Engineer: We start with an antibody Fv against a bacterial TfoX N-terminal domain-containing protein.

Target sequence: MPNDHQKPKPKKAKIKDPNAEHFFQLLDAQSPTTSRAMFGGYGFYSEGGPMYALYAIDQVYFKVDDANRPHFESAGQGPFIWDGGEKPTAMSYFSIPSEDWQNPDKLIEWITLAQQAADRAAAKNPKKKPRKIP

Starting design: VH: QVQLVQSGAEMKKPGASVKVSCKASGYTFEDYYIHWVRQAPGQGLEWMGWIFPELDMTNYAQKFQDWVTMTRDTSINTAYMELRLRSDDTAVYYCAREVEDDDVPALGDWGQGTLVTVSS VL: DIQMTQSPSFLSASVGDRVTITCRASQGIKNYLAWYQQKPGKAPKLLIYAASILQRGVPSRFGGSGSGTEFTLTISSLQPEDFATYYCQQRLGKTSTFGPGTKVEIK

Predicted starting complex, target first:
């Protein structure tokens, strides 16, 4: 019997951009992370959770809200600018100092700030579960 | 499973706007692009743009750039397409969810379509 | 802007025939090409993604091939339920374009 027709679908491809793969490995080493390709870049998600970072134009940007923004701004960091729409739009995702990517203690601090912001955003927009009855 | 349920048919005059809704269920709404595609009577499919709900980030086809606005409300898993209408905008308007396998995207789930009729 | 064309615009065929529909892109799009079937009054249905991979639930008589700028959809043995219009779509980068469609009628 020809087994090729009954094999499961191929596994999802690894990150094809080597620079993005490098950043993914740095993030995943600090906190379990999954990735999804998007708009010429990648989204990075807490395992089983929300998106907390994105990769675009050779940089990674971390999720920011009002609670964690001062940490990023005091480090001189600014937002990812999306310019594919009508006007350039600053997203709620900020860079971190480039040297902190080489410092695991610093990197985990940035990751934690972003994941907490992502978790806060998820908590503010709770979804109704799609049922279920008793 | 995955469902995209659109608002009902609309009758409008030129110069009015229409806002079509697309309520999603069966998946994590924020994580997937929603595209809007229209089809004039007897014509082919015409891509209008997409929105990525997590970021409220949009990209429009150049033809629609000053005429369409795509939005969403993540608290109710709903995407919206608002169009400032001209007499030639009679069409069925579809929402569709972009999915990807091996990083190659496609429109795997479609709403039922919303007929918008523009008559003078 | 990536332009998409399809040929033929229209064809009429008998049950059991092999049908081939061609889609061309104005520039290379790798394998970022999907095929859709649309029956009158219905939303399009995804048939093929990544140029050649059948969507789950799609009959094996459908096949796709090609890369770069030229792609084909083949129906190996046309069935009565295959009367429909077929569209290709490219999704390279930030924008997307559909081909103009190929209407297939069953004799």
């Amino acid at each position: 019997m020809p087994n090729d027709h009954q094999k499961p679908k191929p596994k999802k491809a690894k990150i094809k951009d080597p620079n993005a793969e490098h950043f993914f490995q740095l993030l995943d080493a600090q906190s379990p992370t999954t990735s999804r390709a998007m708009f010429g870049g990648y989204g990075f998600y807490s395992e089983g959770g929300p998106m907390y970072a994105l990769y675009a134009i050779d940089q990674v940007y971390f999720k920011v809200d009002d609670a964690n923004r001062p940490h990023f701004e005091s480090a001189g960091q600014g937002p990812f600018i999306w310019d594919g729409g009508e006007k350039p739009t600053a997203m709620s995702y900020f860079s971190i100092p480039s040297e902190d990517w080489q410092n695991p203690d610093k990197l985990i601090e940035w990751i934690t700030l972003a994941q907490q912001a992502a978790d806060r955003a998820a908590a503010k927009n709770p979804k109704k579960k799609p049922r279920k009855i008793p | 499973q995955v469902q995209l349920v659109q608002s009902g048919a609309e009758m409008k005059k030129p110069g009015a706007s229409v806002k079509v809704s697309c309520k999603a269920s069966g998946y994590t709404f924020e994580d997937y692009y929603i595209h809007w595609v229209r089809q004039a009577p007897g014509q082919g499919l015409e891509w209008m743009g997409w929105i990525f709900p997590e970021l409220d980030m949009t990209n429009y086809a150049q033809k629609f750039q000053d005429w369409v606005t795509m939005t969403r409300d993540t608290s109710i898993n709903t995407a919206y397409m608002e169009l400032r209408l001209r007499s030639d905008d009679t069409a069925v308007y579809y929402c569709a969810r972009e999915v990807e396998d091996d990083d190659v995207p496609a429109l795997g789930d479609w709403g039922q379509g919303t007929l918008v009729t523009v008559s003078s | 802007d990536i332009q998409m064309t399809q040929s033929p615009s229209f064809l009429s065929a008998s049950v059991g025939d092999r049908v081939t529909i061609t889609c061309r892109a104005s520039q290379g799009i790798k394998n970022y090409l999907a095929w859709y079937q649309q029956k009158p009054g219905k939303a399009p249905k995804l048939l093929i993604y990544a140029a050649s991979i059948l969507q789950r639930g799609v009959p094996s008589r459908f096949g796709g091939s090609g890369s770069g700028t030229e792609f084909t959809l083949t129906i190996s043995s046309l069935q009565p339920e295959d009367f429909a219009t077929y569209y290709c779509q490219q999704r390279l980068g930030k924008t997307s374009t559909f081909g103009p469609g190929t209407k297939v009628e069953i004799k």

How does it sit?

Analyst: Every pose and binding outcome here is inferred from computed structures, and nothing is measured. Numbering runs sequentially along each chain. The heavy chain dominates: its CDR-H2 lies against target Met38, Met51, Trp82, Met91 and Tyr93, while CDR-H1 and CDR-H3 meet target Arg36 to Phe39. Each mutant is compared with the parent, the best design so far.

Engineer: What does heavy-chain L55D do?

Analyst: It gives a large predicted loss. Leu55 rests against target Met51, Leu54 and Tyr93, and with aspartate the complex cannot be placed reliably. Burying a charge in that greasy patch is probably costly.

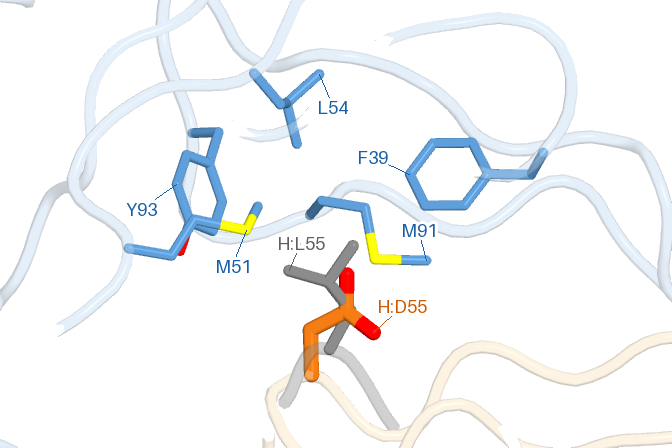
Heavy-chain L55D overlaid on the parent's pose near target Met51, Leu54 and Tyr93, with the old side chain gray, the new one orange and target residues blue. Here and below, any dashes link polar atoms that lie close in one sampled model; the discussion ignores those that don't recur across predictions.

Engineer: And heavy-chain E100W?

Analyst: It is predicted to bind worse. Glu100 forms a salt bridge with target Arg36, which tryptophan cannot do, and the pose becomes uncertain. Lost charge or added bulk could be responsible.

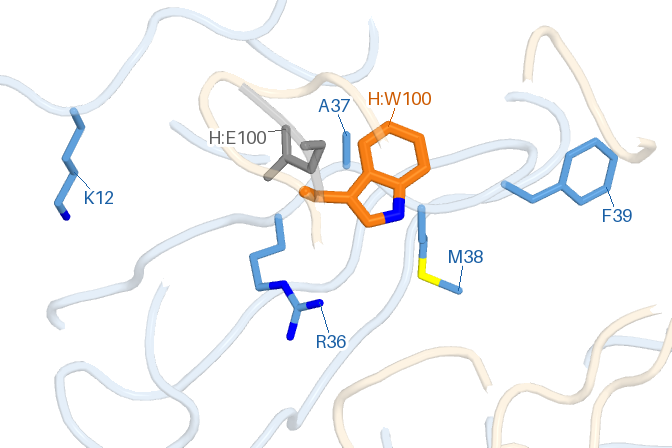
Heavy-chain E100W near target Arg36, Ala37 and Met38.

Engineer: What about light-chain K94V?

Analyst: That is predicted to be neutral, so the parent stays. Lys94 only grazes target Trp82, Asp83 and Gly84. Valine settles against target Phe39 and Trp82, but the added contact brings no evident benefit.

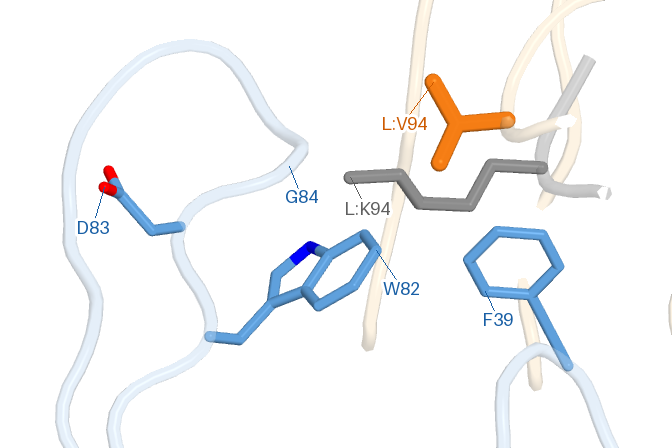
Light-chain K94V beside target Phe39 and Trp82.

Engineer: How does heavy-chain D103E fare?

Analyst: It comes out far ahead in the prediction and becomes the parent. Aspartate simply rests on target Ala37. Glutamate touches target Lys16, Ala37 and Tyr42, and hydrogen-bonds to Tyr42 and the Lys16 backbone. The charge is unchanged, so the extra methylene probably supplies the reach. A backbone hydrogen bond from heavy-chain Thr74 to target Lys127 is lost.

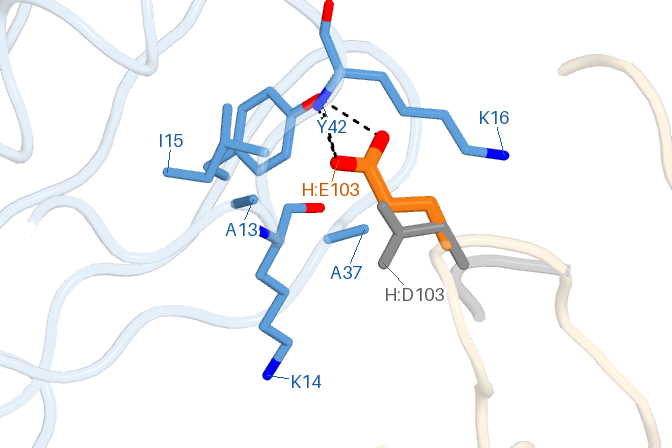
Heavy-chain D103E among target Lys16, Ala37 and Tyr42.

Engineer: What happens with heavy-chain A106G?

Analyst: The mutant is predicted to bind much worse. Neither residue has a lasting target contact, yet heavy-chain Asp102 and Glu103 both lose their hold on target Lys16. Glycine may loosen the CDR-H3 shape that presents them.

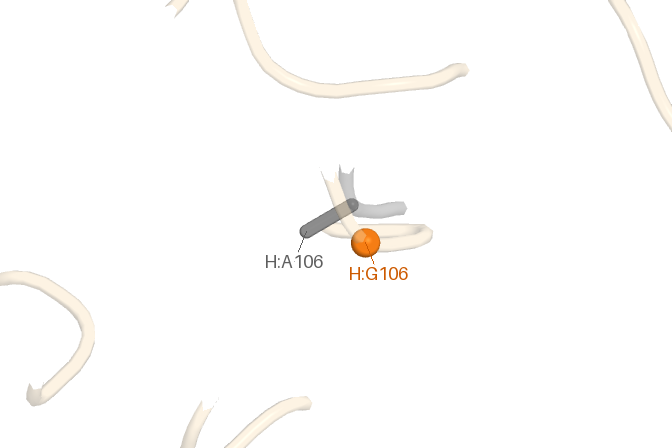
Heavy-chain A106G, with no target residue close enough to draw.

Engineer: And heavy-chain L55Y with light-chain R91K?

Analyst: Together they bring a large predicted loss, with no dependable pose. In the parent, heavy-chain Leu55 contacts target Leu54 and Tyr93, while light-chain Arg91 just brushes target Phe39. Tyrosine may be too big for leucine's place, though either mutation could contribute.

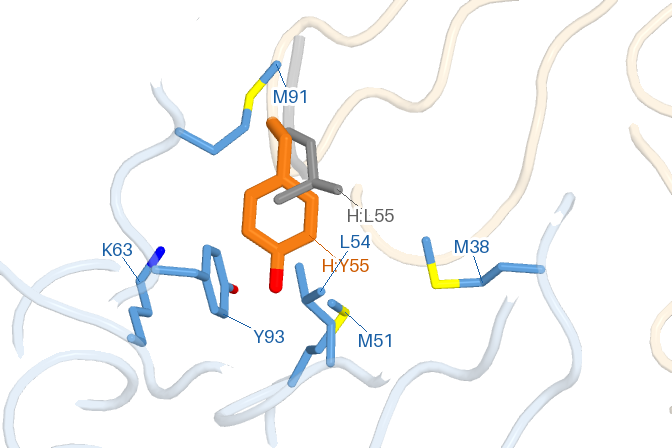
Heavy-chain L55Y overlaid on the parent's pose near target Met51, Leu54 and Tyr93.

Engineer: What about heavy-chain Y32F with light-chain G93L?

Analyst: The pair comes out behind in the prediction. Heavy-chain Phe32 leans on target Arg36 as tyrosine does, and light-chain position 93 skims target Phe39 with either residue. These contacts do not explain the loss.

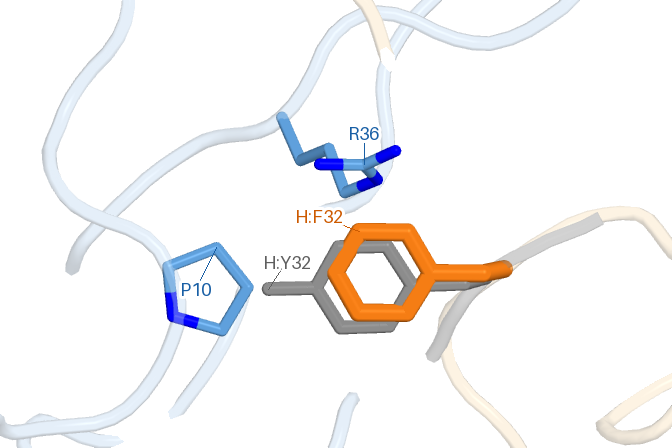
Heavy-chain Y32F near target Pro10 and Arg36.

Engineer: How do heavy-chain D31F and E54V do together?

Analyst: They are predicted to be strongly deleterious, and the pose is unresolved. Asp31 touches target Tyr45 and hydrogen-bonds through its backbone to target Arg36. Glu54 contacts target Met51, forms a salt bridge with target Lys63 and hydrogen-bonds to target Tyr93. Replacing both acids with hydrophobic residues plausibly leaves polar partners unsatisfied, but the effects cannot be separated.

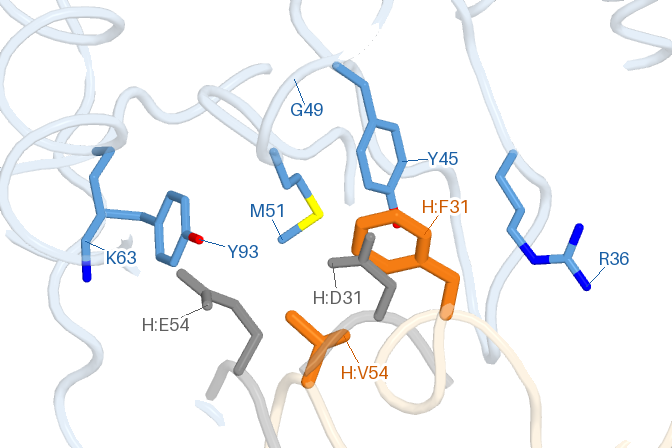
Heavy-chain D31F and E54V near target Arg36, Tyr45, Lys63 and Tyr93.

Engineer: And heavy-chain T58L with N59Q?

Analyst: This is a predicted gain, and both mutations carry forward. The pose shifts. Position 58 keeps its backbone hydrogen bond to target Trp82 and adds one to the target Gly85 backbone. Gln59 lies against target Gly84, which asparagine hardly reaches. Heavy-chain Tyr60 gains a backbone bond with Gly84 and touches Gly85, and Thr74 regains its bond to target Lys127. Closer pairing with this glycine-rich loop may explain the gain, though neither mutation can be credited alone.

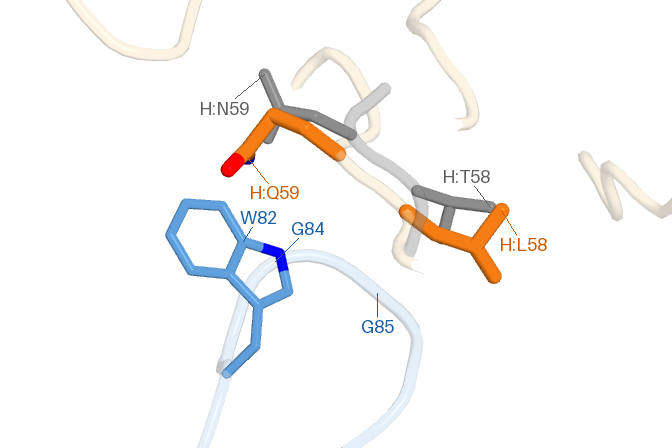
Heavy-chain T58L and N59Q along target Trp82, Gly84 and Gly85.

Engineer: What does heavy-chain Y33L do?

Analyst: It is predicted to bind better and joins the parent. Tyrosine contacts target Met38 and Phe39 and hydrogen-bonds to the Phe39 backbone, whereas leucine only brushes them. But the pose shifts: heavy-chain Phe52 and Met57 now meet Phe39, and Met57 also reaches target Phe80. Some contacts go, including heavy-chain Leu55 with target Leu54. The smaller side chain may let Phe39 nestle into CDR-H2.

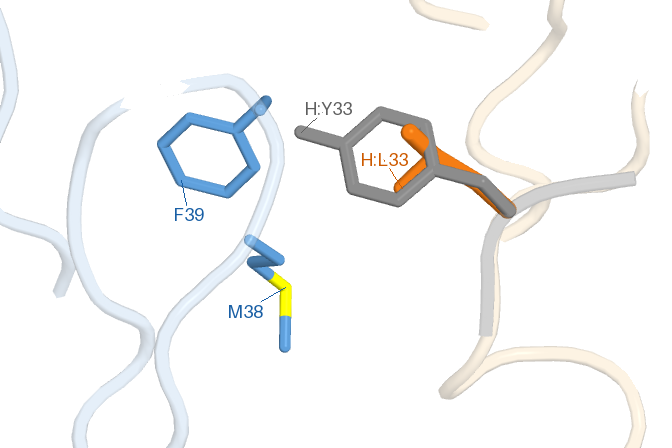
Heavy-chain Y33L beside target Met38 and Phe39.

Engineer: What about heavy-chain D31Y with E98Y?

Analyst: The result is a predicted loss. Tyr31 lies on target Arg36 and Tyr45 but lacks the backbone hydrogen bond that Asp31 makes to Arg36. Position 98 has no persistent target contact either way. As the pose shifts, some contacts form, but heavy-chain Glu54 loses its salt bridge to target Lys63 and Asp102 its bond to target Lys16. Either mutation might drive that rearrangement.

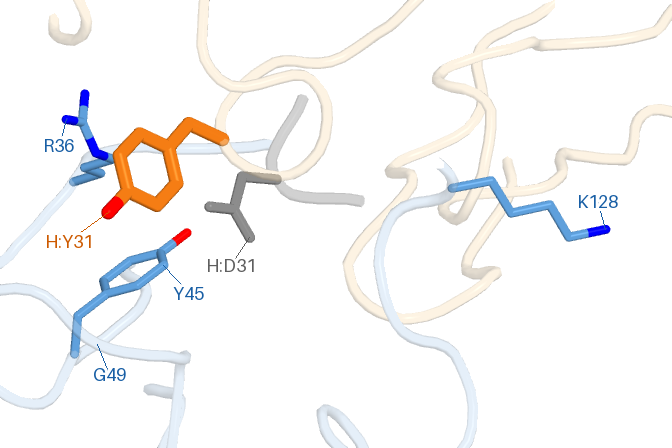
Heavy-chain D31Y near target Arg36, Tyr45 and Lys128.

Engineer: And heavy-chain M57Y with E103G?

Analyst: That mutant falls far behind in the prediction, with no trustworthy pose. Met57 fits among target Phe39, Phe80, Trp82 and Met91, where a rigid ring may be awkward. Glycine removes the side chain that reaches target Lys16 and Tyr42. Both well-connected positions change, so the cause is ambiguous.

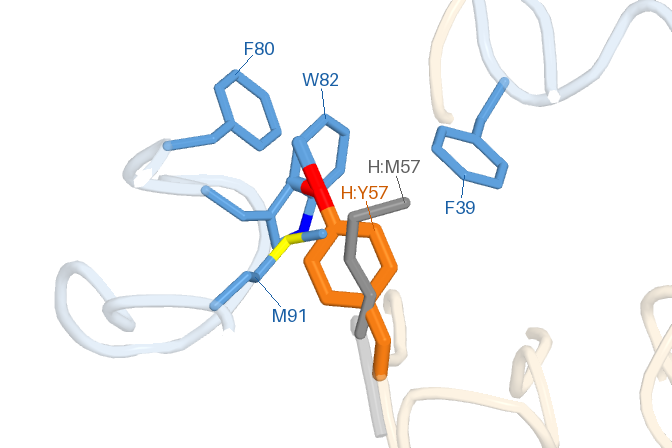
Heavy-chain M57Y among target Phe39, Phe80, Trp82 and Met91.

Engineer: How about heavy-chain E30Q with L58Y?

Analyst: The prediction is essentially unchanged, and the parent stays. Gln30 gives up glutamate's hydrogen bond to target Asn125 and salt bridge to target Lys127, merely grazing Lys128. Tyr58 keeps the backbone bond to target Trp82 and trades the Gly85 bond for contact with Gly84, to which heavy-chain Gln59 now hydrogen-bonds. The changes may be minor or may offset each other.

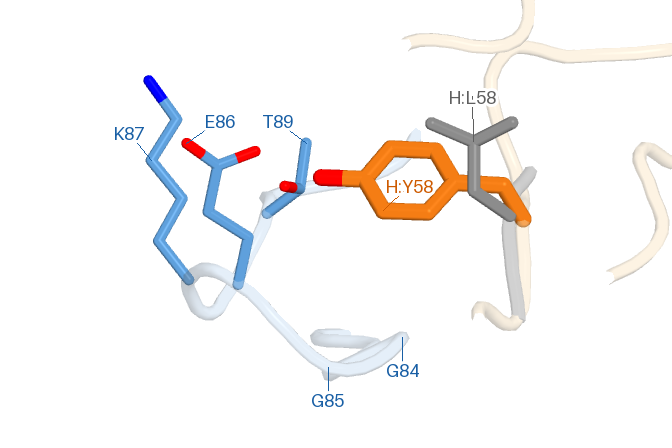
Heavy-chain L58Y near target Gly84, Gly85 and Glu86.

Engineer: What do heavy-chain D101E and G108A do?

Analyst: They are predicted to be beneficial, and both are kept. Neither position holds a steady target contact, before or after. Elsewhere, heavy-chain Asp31 gains a salt bridge with target Lys128, and Glu100 one with target Arg36. Heavy-chain Glu54 loses target Lys63, and Met57 loses target Phe80. An indirect effect on CDR-H3 shape is plausible, but cannot be assigned to either mutation.

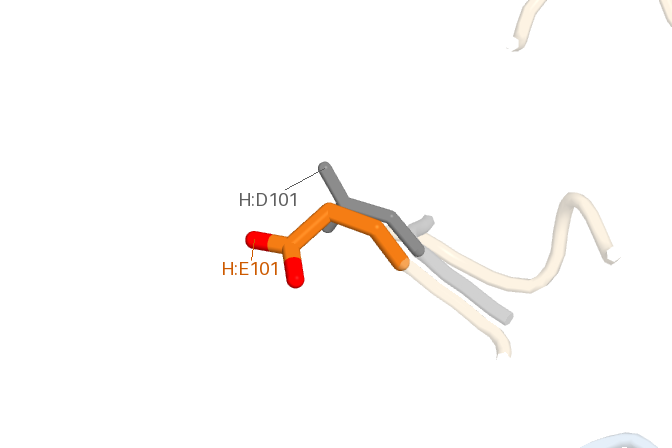
Heavy-chain D101E, with no target residue near enough to show.

Engineer: And heavy-chain L58S?

Analyst: It comes out level in the prediction, so leucine stays. Serine keeps both backbone hydrogen bonds, to target Trp82 and Gly85, suggesting that the side chain matters little here. Heavy-chain Gln59 gains a bond to target Gly84, while salt bridges from Asp31 and Glu54 to target Lys128 and from Glu100 to target Arg36 disappear. That cautions against crediting those bridges with the preceding gain.

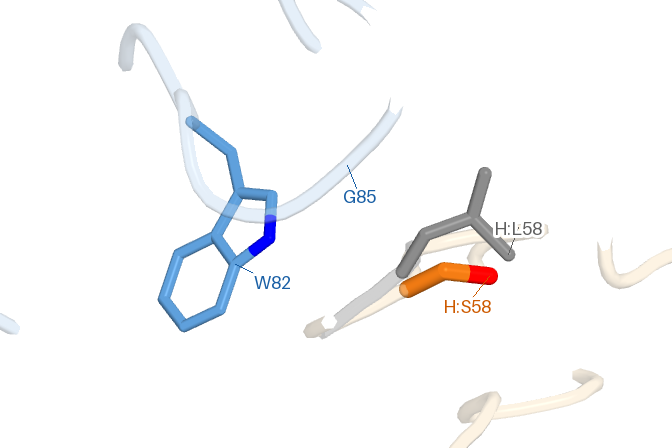
Heavy-chain L58S beside target Trp82 and Gly85.

Engineer: What about heavy-chain M57S with E103D?

Analyst: The pair is predicted to bind far worse, and its placement is unreliable. Serine is probably too small and polar to replace Met57 against target Phe39, Trp82 and Met91. Aspartate reverses the earlier lengthening that reaches target Lys16 and Tyr42. That reversal likely hurts, but its share is unknown.

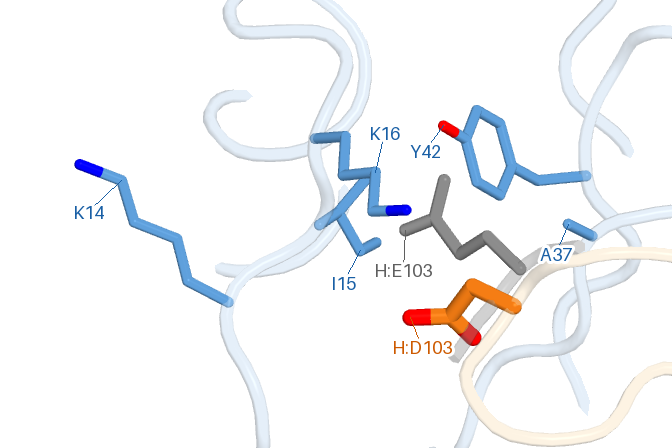
Heavy-chain E103D overlaid on the parent's pose near target Lys16, Ala37 and Tyr42.

Engineer: Which design is best overall?

Analyst: The one carrying heavy-chain Y33L, T58L, N59Q, D101E, D103E and G108A, with the light chain unchanged. It is predicted to bind far better than the start, with a confidently modelled interface.

Final design: VH: QVQLVQSGAEMKKPGASVKVSCKASGYTFEDYLIHWVRQAPGQGLEWMGWIFPELDMLQYAQKFQDWVTMTRDTSINTAYMELRLRSDDTAVYYCAREVEEDEVPALADWGQGTLVTVSS VL: DIQMTQSPSFLSASVGDRVTITCRASQGIKNYLAWYQQKPGKAPKLLIYAASILQRGVPSRFGGSGSGTEFTLTISSLQPEDFATYYCQQRLGKTSTFGPGTKVEIK

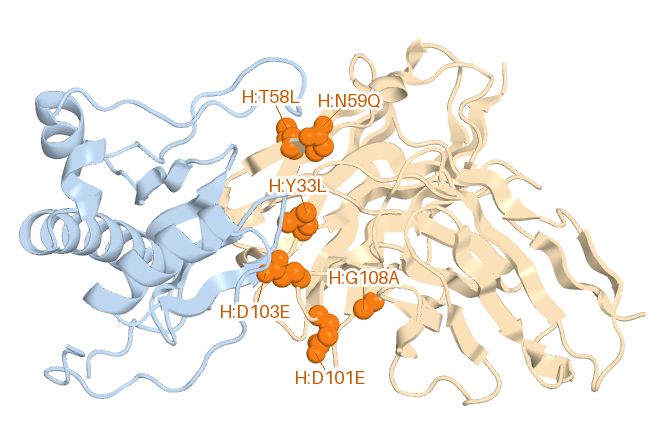
The whole final complex, with the target pale blue, the binder pale orange and side chains that differ from the start as orange spheres.

Engineer: So what does this target want from a binder?

Analyst: The predictions favor glutamate at heavy-chain 103, long enough to reach target Lys16 and Tyr42, with alanine rather than glycine at 106 apparently supporting the loop. They favor a hydrophobic CDR-H2 face, with Trp50, Phe52, Leu55 and Met57 covering target Met38, Phe39, Met51, Trp82, Met91 and Tyr93, and leucine over tyrosine at heavy-chain 33. Heavy-chain 58 to 60 pair with the target's Trp82 to Gly85 loop largely through the backbone, and 58 tolerates varied side chains.

Around these, acidic heavy-chain residues face target Lys16, Arg36, Lys127 and Lys128, although individual salt bridges seem dispensable. The predictions argue against aspartate at heavy-chain 55, tryptophan at 100 and shortening 103. More tentatively, since the evidence comes from paired mutations, they disfavor aromatics at heavy-chain 31, tyrosine at 55, valine at 54 and replacing Met57 with tyrosine or serine.